The target is an antitoxin from Nocardiaceae.

Target sequence: MLDPRVLDNNELEAELAALRRGRDAAMDEGARDVSTADTDHLIARFEDEIRRRHQDGESDQPSTDLP

Starting binder: SERRRLRRALRAAFISYLIWARYGLEPPEEVSREFERLLERNGAYGRKDEYKRRAERAKTIKEVFDLAEEVVDEVLAA

Structure prediction before any mutation:
């Protein structure tokens, strides 16, 4: 799954929480052995999508910024 | 609906567990317990080790999420 825009709000929040916990554990216990960079990037995308959905009265309509 | 709620719960629990497996880390007890309970409730506990091994081979977080989707689909199809 590449695109947080396809998730409903409950999935988005739950999966973001899972990403954060795994990232934090990897940084504390195993970050030296396994990169967390892709997880950090995905977390940022999830956070951006949450912000997009909550921005200043904007609807939940999908973004049209695709190629 | 009850099916949609179940799918959501399975997906979140599987992602939580599989992320830890990808990093080769021991998940917190509540994460493992929820994963195992959901597999057991849906007749899929026997596939737990297979799912774990697939996650351990994932090279990217995207592969973990794709795997979670596959696991949800397999569990719900059983």
């Amino acid at each position: 799954m590449l695109d947080p825009r396809v998730l409903d709000n409950n999935e988005l929040e739950a999966e973001l929480a899972a990403l954060r916990r795994g990232r934090d554990a990897a940084m504390d216990e195993g970050a030296r052995d396994v990169s967390t960079a892709d997880t950090d990037h995905l977390i940022a995308r999830f956070e951006d999508e949450i912000r997009r959905r909550h921005q200043d009265g904007e609807s939940d309509q999908p973004s049209t910024d695709l190629p | 609906s009850e099916r949609r709620r179940l799918r959501r719960a399975l997906r979140a629990a599987f992602i939580s567990y599989l992320i830890w497996a990808r990093y080769g880390l021991e998940p917190p007890e509540e994460v493992s317990r929820e994963f195992e309970r959901l597999l057991e409730r849906n007749g899929a506990y026997g596939r737990k080790d297979e799912y774990k091994r697939r996650a351990e081979r994932a090279k990217t977080i995207k592969e973990v999420f794709d795997l979670a989707e596959e696991v949800v689909d397999e569990v719900l199809a059983a």

All structures and binding outcomes here are computed predictions, untested by experiment.

## Step 1: A12I

The starting binder, our first reference, takes A12I in helix 1, and predicted affinity decreases sharply. The alanine only grazes target A14, and with isoleucine the model finds no reliable binding arrangement. That light contact does not explain so large a loss.

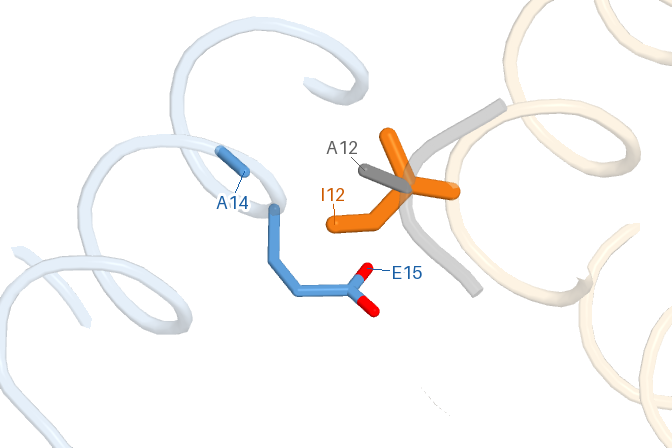
A12I near target A14 and E15, with the old side chain gray, the new one orange and target residues blue. Only one of the repeated predictions is pictured each time, with dashes for its possible hydrogen bonds; the text follows the consensus of the predictions, so the two can differ.

## Step 2: W20F and V31Y

With W20F and V31Y, the design is far less likely to bind, by the model. Binder W20 rests against target R21 and A25, while V31 brushes R21. The variant cannot be placed confidently, perhaps because of the smaller ring at 20 or the added bulk at 31.

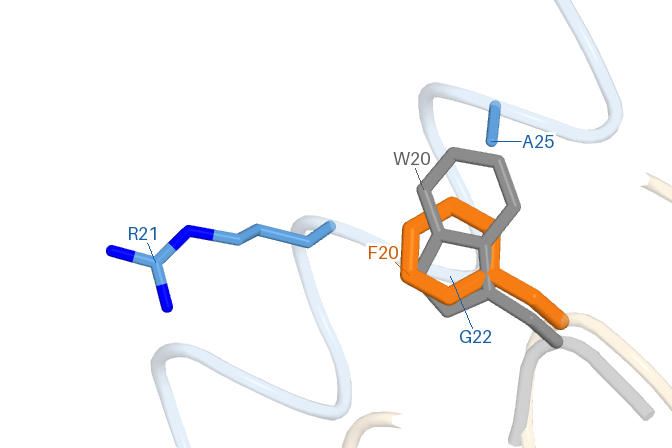
W20F beside target R21, G22 and A25.

## Step 3: R8V and S16L

R8V and S16L, both in helix 1, are predicted to weaken binding greatly. Valine cannot keep R8's salt bridge to target D8, and leucine may crowd target A18, which S16 only skims. Either could account for the uncertain placement.

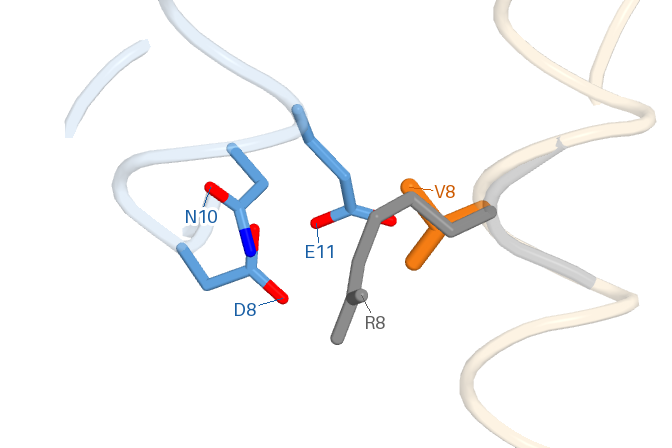
R8V overlaid on the reference pose, with target D8, N10 and E11.

## Step 4: F65D

F65D in helix 4 decreases predicted affinity steeply. The phenylalanine lies against target L19 and L42, and no convincing complex emerges with aspartate. Burying a charge against leucines is probably too costly.

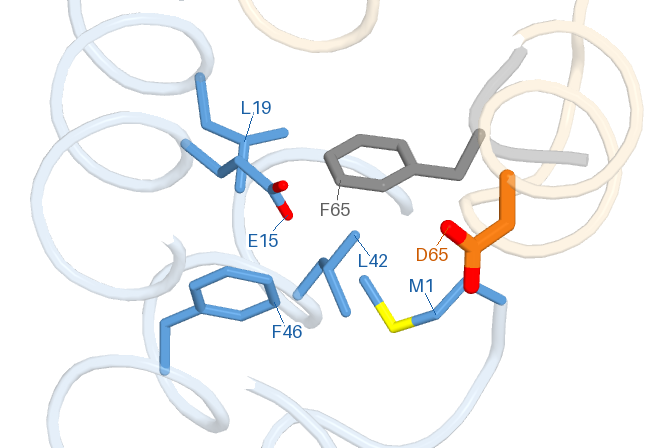
F65D overlaid on the reference pose, near target L19, L42 and F46.

## Step 5: Y23R and K62Q

Y23R with K62Q makes binding much less likely, by the model. Binder Y23 contacts target G22, A26, V34 and T36 and hydrogen-bonds to T39, whereas K62 hardly reaches target M1. The variant has no dependable pose; arginine plausibly suits that largely nonpolar patch poorly.

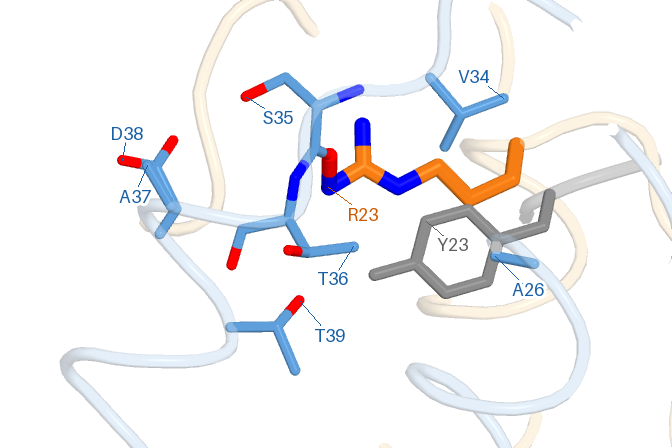
Y23R among target A26, V34, T36 and T39.

## Step 6: A12I and Y23F

A12I returns alongside Y23F, and predicted affinity increases. Binder I12 meets target E11 and A14. F23 gives up the hydrogen bond to target T39 but keeps the ring's other contacts and adds A31.

This variant differs from that of step 1 only by a hydroxyl, so with I12 present, the site appears to prefer a fully nonpolar ring. Both substitutions enter the reference.

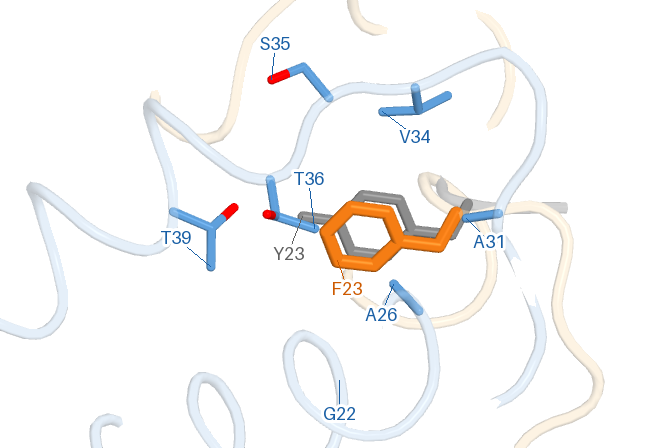
Y23F among target A26, A31, V34 and T39.

## Step 7: F23Y and E40R

Combining F23Y with E40R is predicted to weaken binding severely. Binder E40, in helix 2, has no lasting target contact, so suspicion for the unresolved complex falls mainly on the restored hydroxyl.

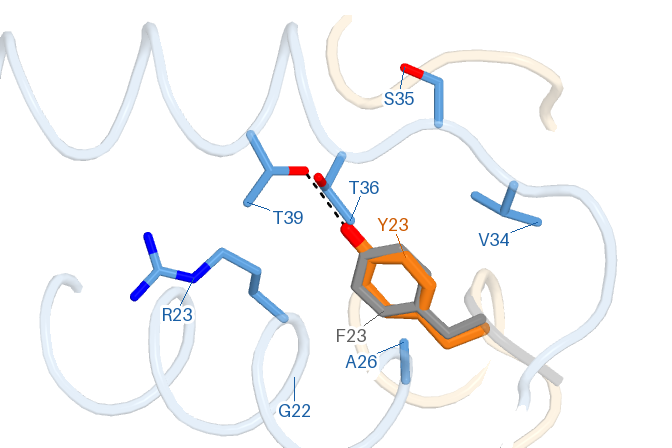
F23Y with target G22, R23, A26 and V34.

## Step 8: F23Y and T60S

When F23Y is paired with T60S, predicted affinity decreases sharply. The binder's loop residue T60 only grazes target D38. Placement is again uncertain, as in every variant combining I12 with Y23, which points toward the tyrosine.

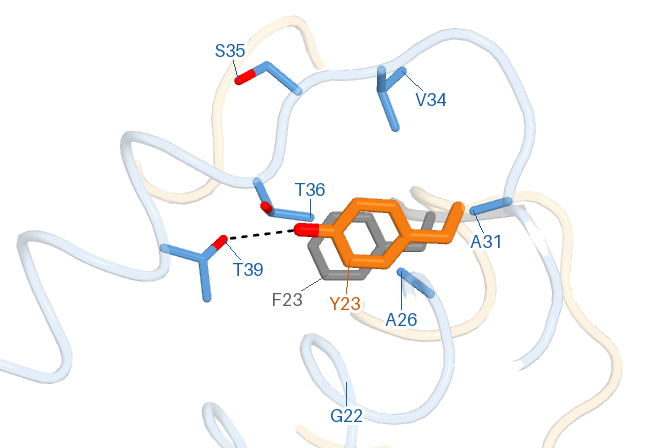
F23Y with target A26, A31, V34 and T39.

## Step 9: S16E and F23L

S16E and F23L leave the design far less likely to bind, by the model. No clear pose survives. Leucine may underfill the ring's site around target A26 and V34, or glutamate may sit badly beside target A18.

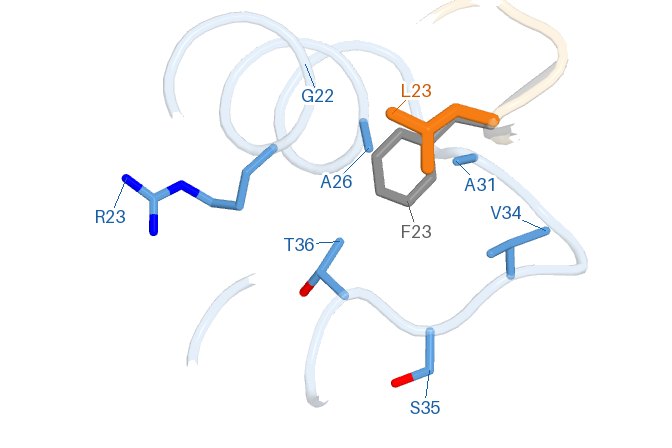
F23L overlaid on the reference pose, near target A26, A31 and V34.

## Step 10: R22Y

R22Y in helix 1 is predicted to strengthen binding. The arginine's salt bridge to target D38 becomes a hydrogen bond, and the tyrosine also lies against V34 and forms a backbone hydrogen bond with R32. Next door, binder F23 gains contact with target R23 and T39, plus a backbone-to-backbone bond with R32.

A ring with a polar tip seems well suited to holding this target loop. Y22 joins the reference.

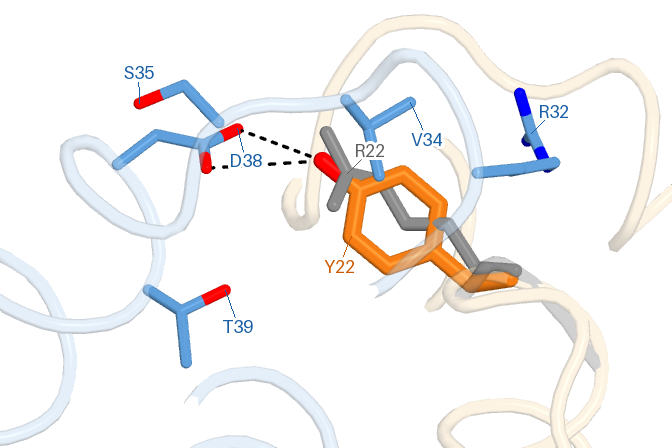
R22Y beside target R32, V34 and D38.

## Step 11: Y22V

Y22V brings a large decrease in predicted affinity. Valine scarcely reaches target V34 and loses the bonds to R32 and D38, while binder F23 lets go of target A31 and R32. Hydrophobicity alone is apparently insufficient without tyrosine's reach and hydroxyl.

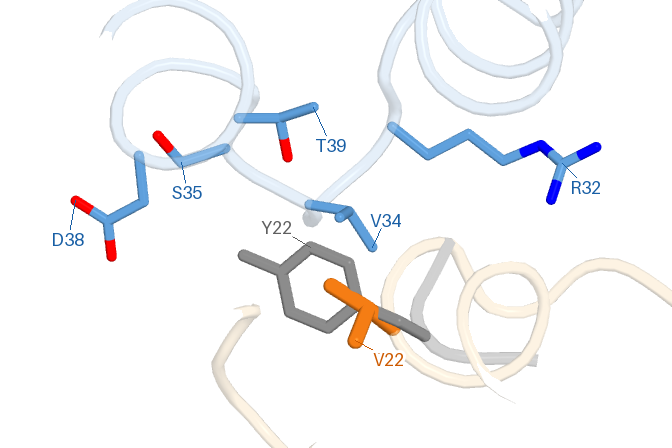
Y22V beside target R32, V34 and D38.

## Step 12: F14A and K62E

With F14A and K62E, the design is more likely to bind, by the model. Binder position 14 makes no steady contact before or after. Position 62 leaves target M1 and puts a negative charge near target D38, normally unfavorable, while binder F65 gains target E15 and F46.

The direct contacts do not explain the gain, and neither substitution can be credited alone. Both pass into the reference.

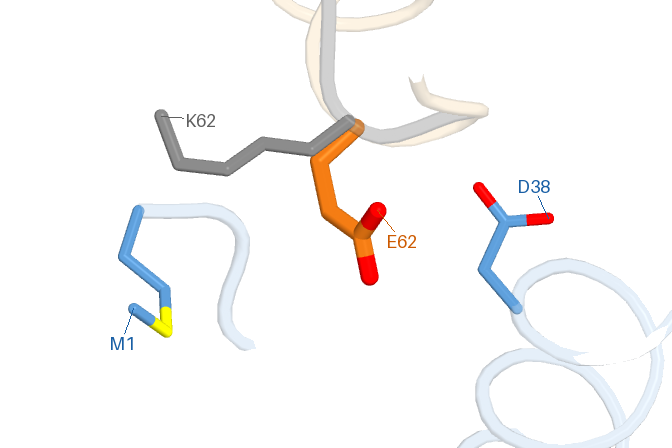
K62E with target M1 and D38.

## Step 13: F23D

F23D is predicted to weaken binding drastically. The ring touches target residues from G22 to T39, and the model cannot settle on a complex with aspartate. A short, charged side chain presumably cannot replace that broad packing.

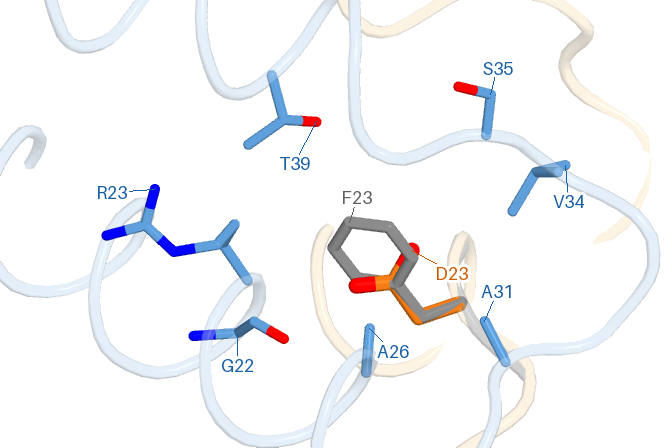
F23D overlaid on the reference pose, near target A26, A31 and V34.

## Step 14: L25K and A55L

After L25K and A55L, predicted affinity decreases greatly. The binder's loop position 25 loses target A25 and A26, and position 55 in helix 3 loses its backbone hydrogen bond with target R32. Neither replacement finds a steady partner, so either loss could matter.

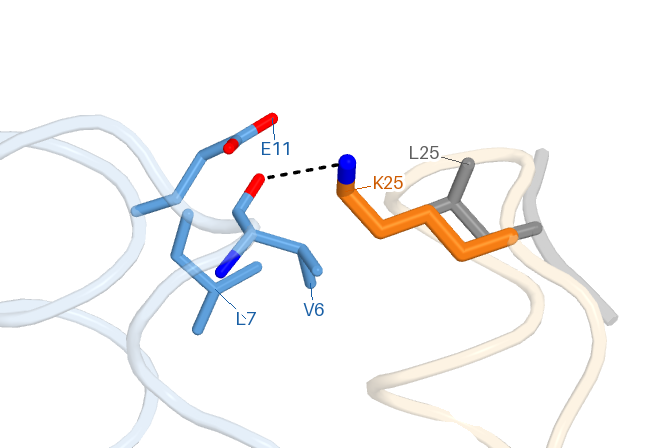
L25K with the reference binder overlaid on the new pose, showing target V6, L7 and E11.

## Step 15: E62D and F65L

E62D and F65L in helix 4 make binding far less likely, by the model. Binder D62 touches target M1, while L65 keeps target L2 and L42 but loses E15, L19 and F46. Leucine may be too small to span this surface, though its effect is not isolated.

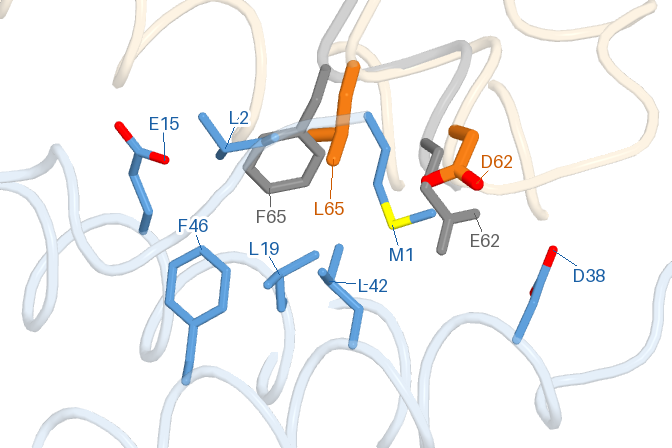
F65L and E62D near target M1, L19, D38, L42 and F46.

## Step 16: R8N and I61D

Together, R8N and I61D are predicted to weaken binding substantially. Asparagine trades the salt bridge with target D8 for contacts at V6 and L7. Aspartate makes hydrogen bonds around target T39, but abandons L19 and L42 and sits near the like-charged D38. The new polar contacts apparently fail to repay these losses.

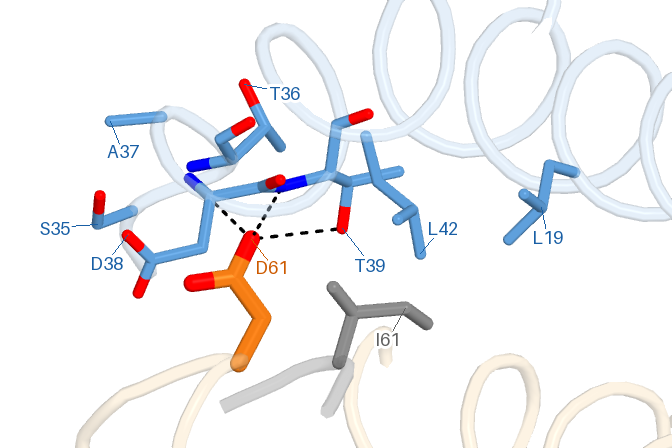
I61D among target L19, D38, T39 and L42.

## Step 17: F23V and E30W

F23V with E30W decreases predicted affinity steeply. Valine offers much less packing surface than the ring, and tryptophan cannot keep binder E30's salt bridge to target R21. With no trustworthy pose, both remain possible causes.

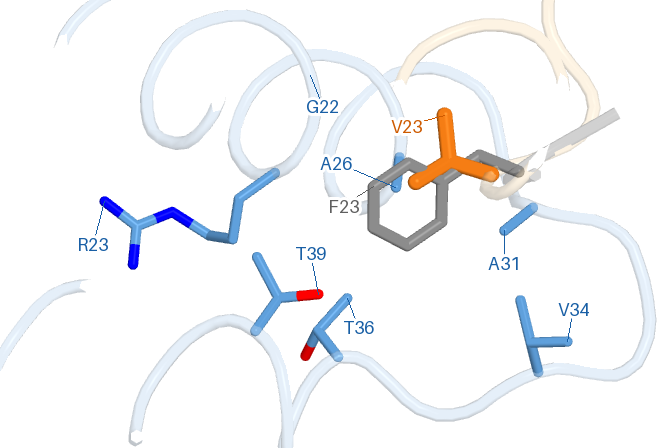
F23V overlaid on the reference pose, near target A26, V34 and T39.

## Step 18: Y22R and F23L

The variant carrying Y22R and F23L is much less likely to bind, by the model. Both rings that meet target R32 and V34 are gone, which may be why the binder has no well-defined placement.

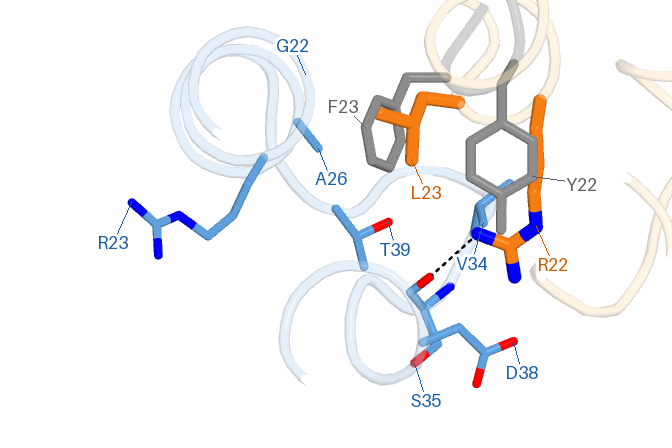
F23L and Y22R near target A26, V34 and D38.

## Step 19: R47L and R57K

R47L and R57K in helix 3 leave predicted affinity essentially unchanged. In both versions, position 47 has no steady target contact and position 57 only brushes target R32, consistent with peripheral roles. The reference is retained.

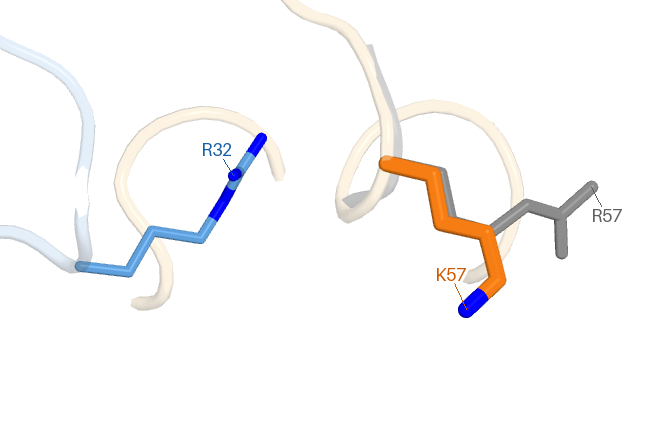
R57K beside target R32.

## What the predictions favor

The best design is the reference from step 12, carrying A12I, F14A, R22Y, Y23F and K62E. Its interface is modelled confidently, and its predicted affinity is far above the starting binder's.

Final binder: SERRRLRRALRIAAISYLIWAYFGLEPPEEVSREFERLLERNGAYGRKDEYKRRAERAKTIEEVFDLAEEVVDEVLAA

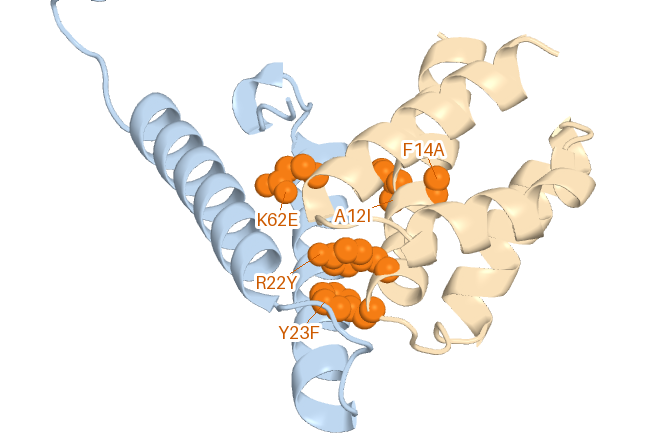
The final complex, with the target pale blue, the binder pale orange and side chains that differ from the start as orange spheres.

The predictions favor neighboring aromatic residues on binder helix 1: tyrosine at 22 to reach target R32, V34 and D38, and phenylalanine at 23 for the patch around target A26, A31 and V34. They also favor large nonpolar side chains on helix 4, I61 and F65, against target L19 and L42. Binder I12, I15, I19, W20 and L25 extend the packing along the target helix, while R8, R11 and E30 pair with target D8, E15 and R21, respectively, although their individual contributions are not established.

By the model, the things to avoid are charge at binder positions 23 and 65, probably also at 25 and 61, and smaller side chains in place of the interface rings. Hydroxyl placement matters too: tyrosine is favored at 22 but, at least alongside I12, disfavored at 23.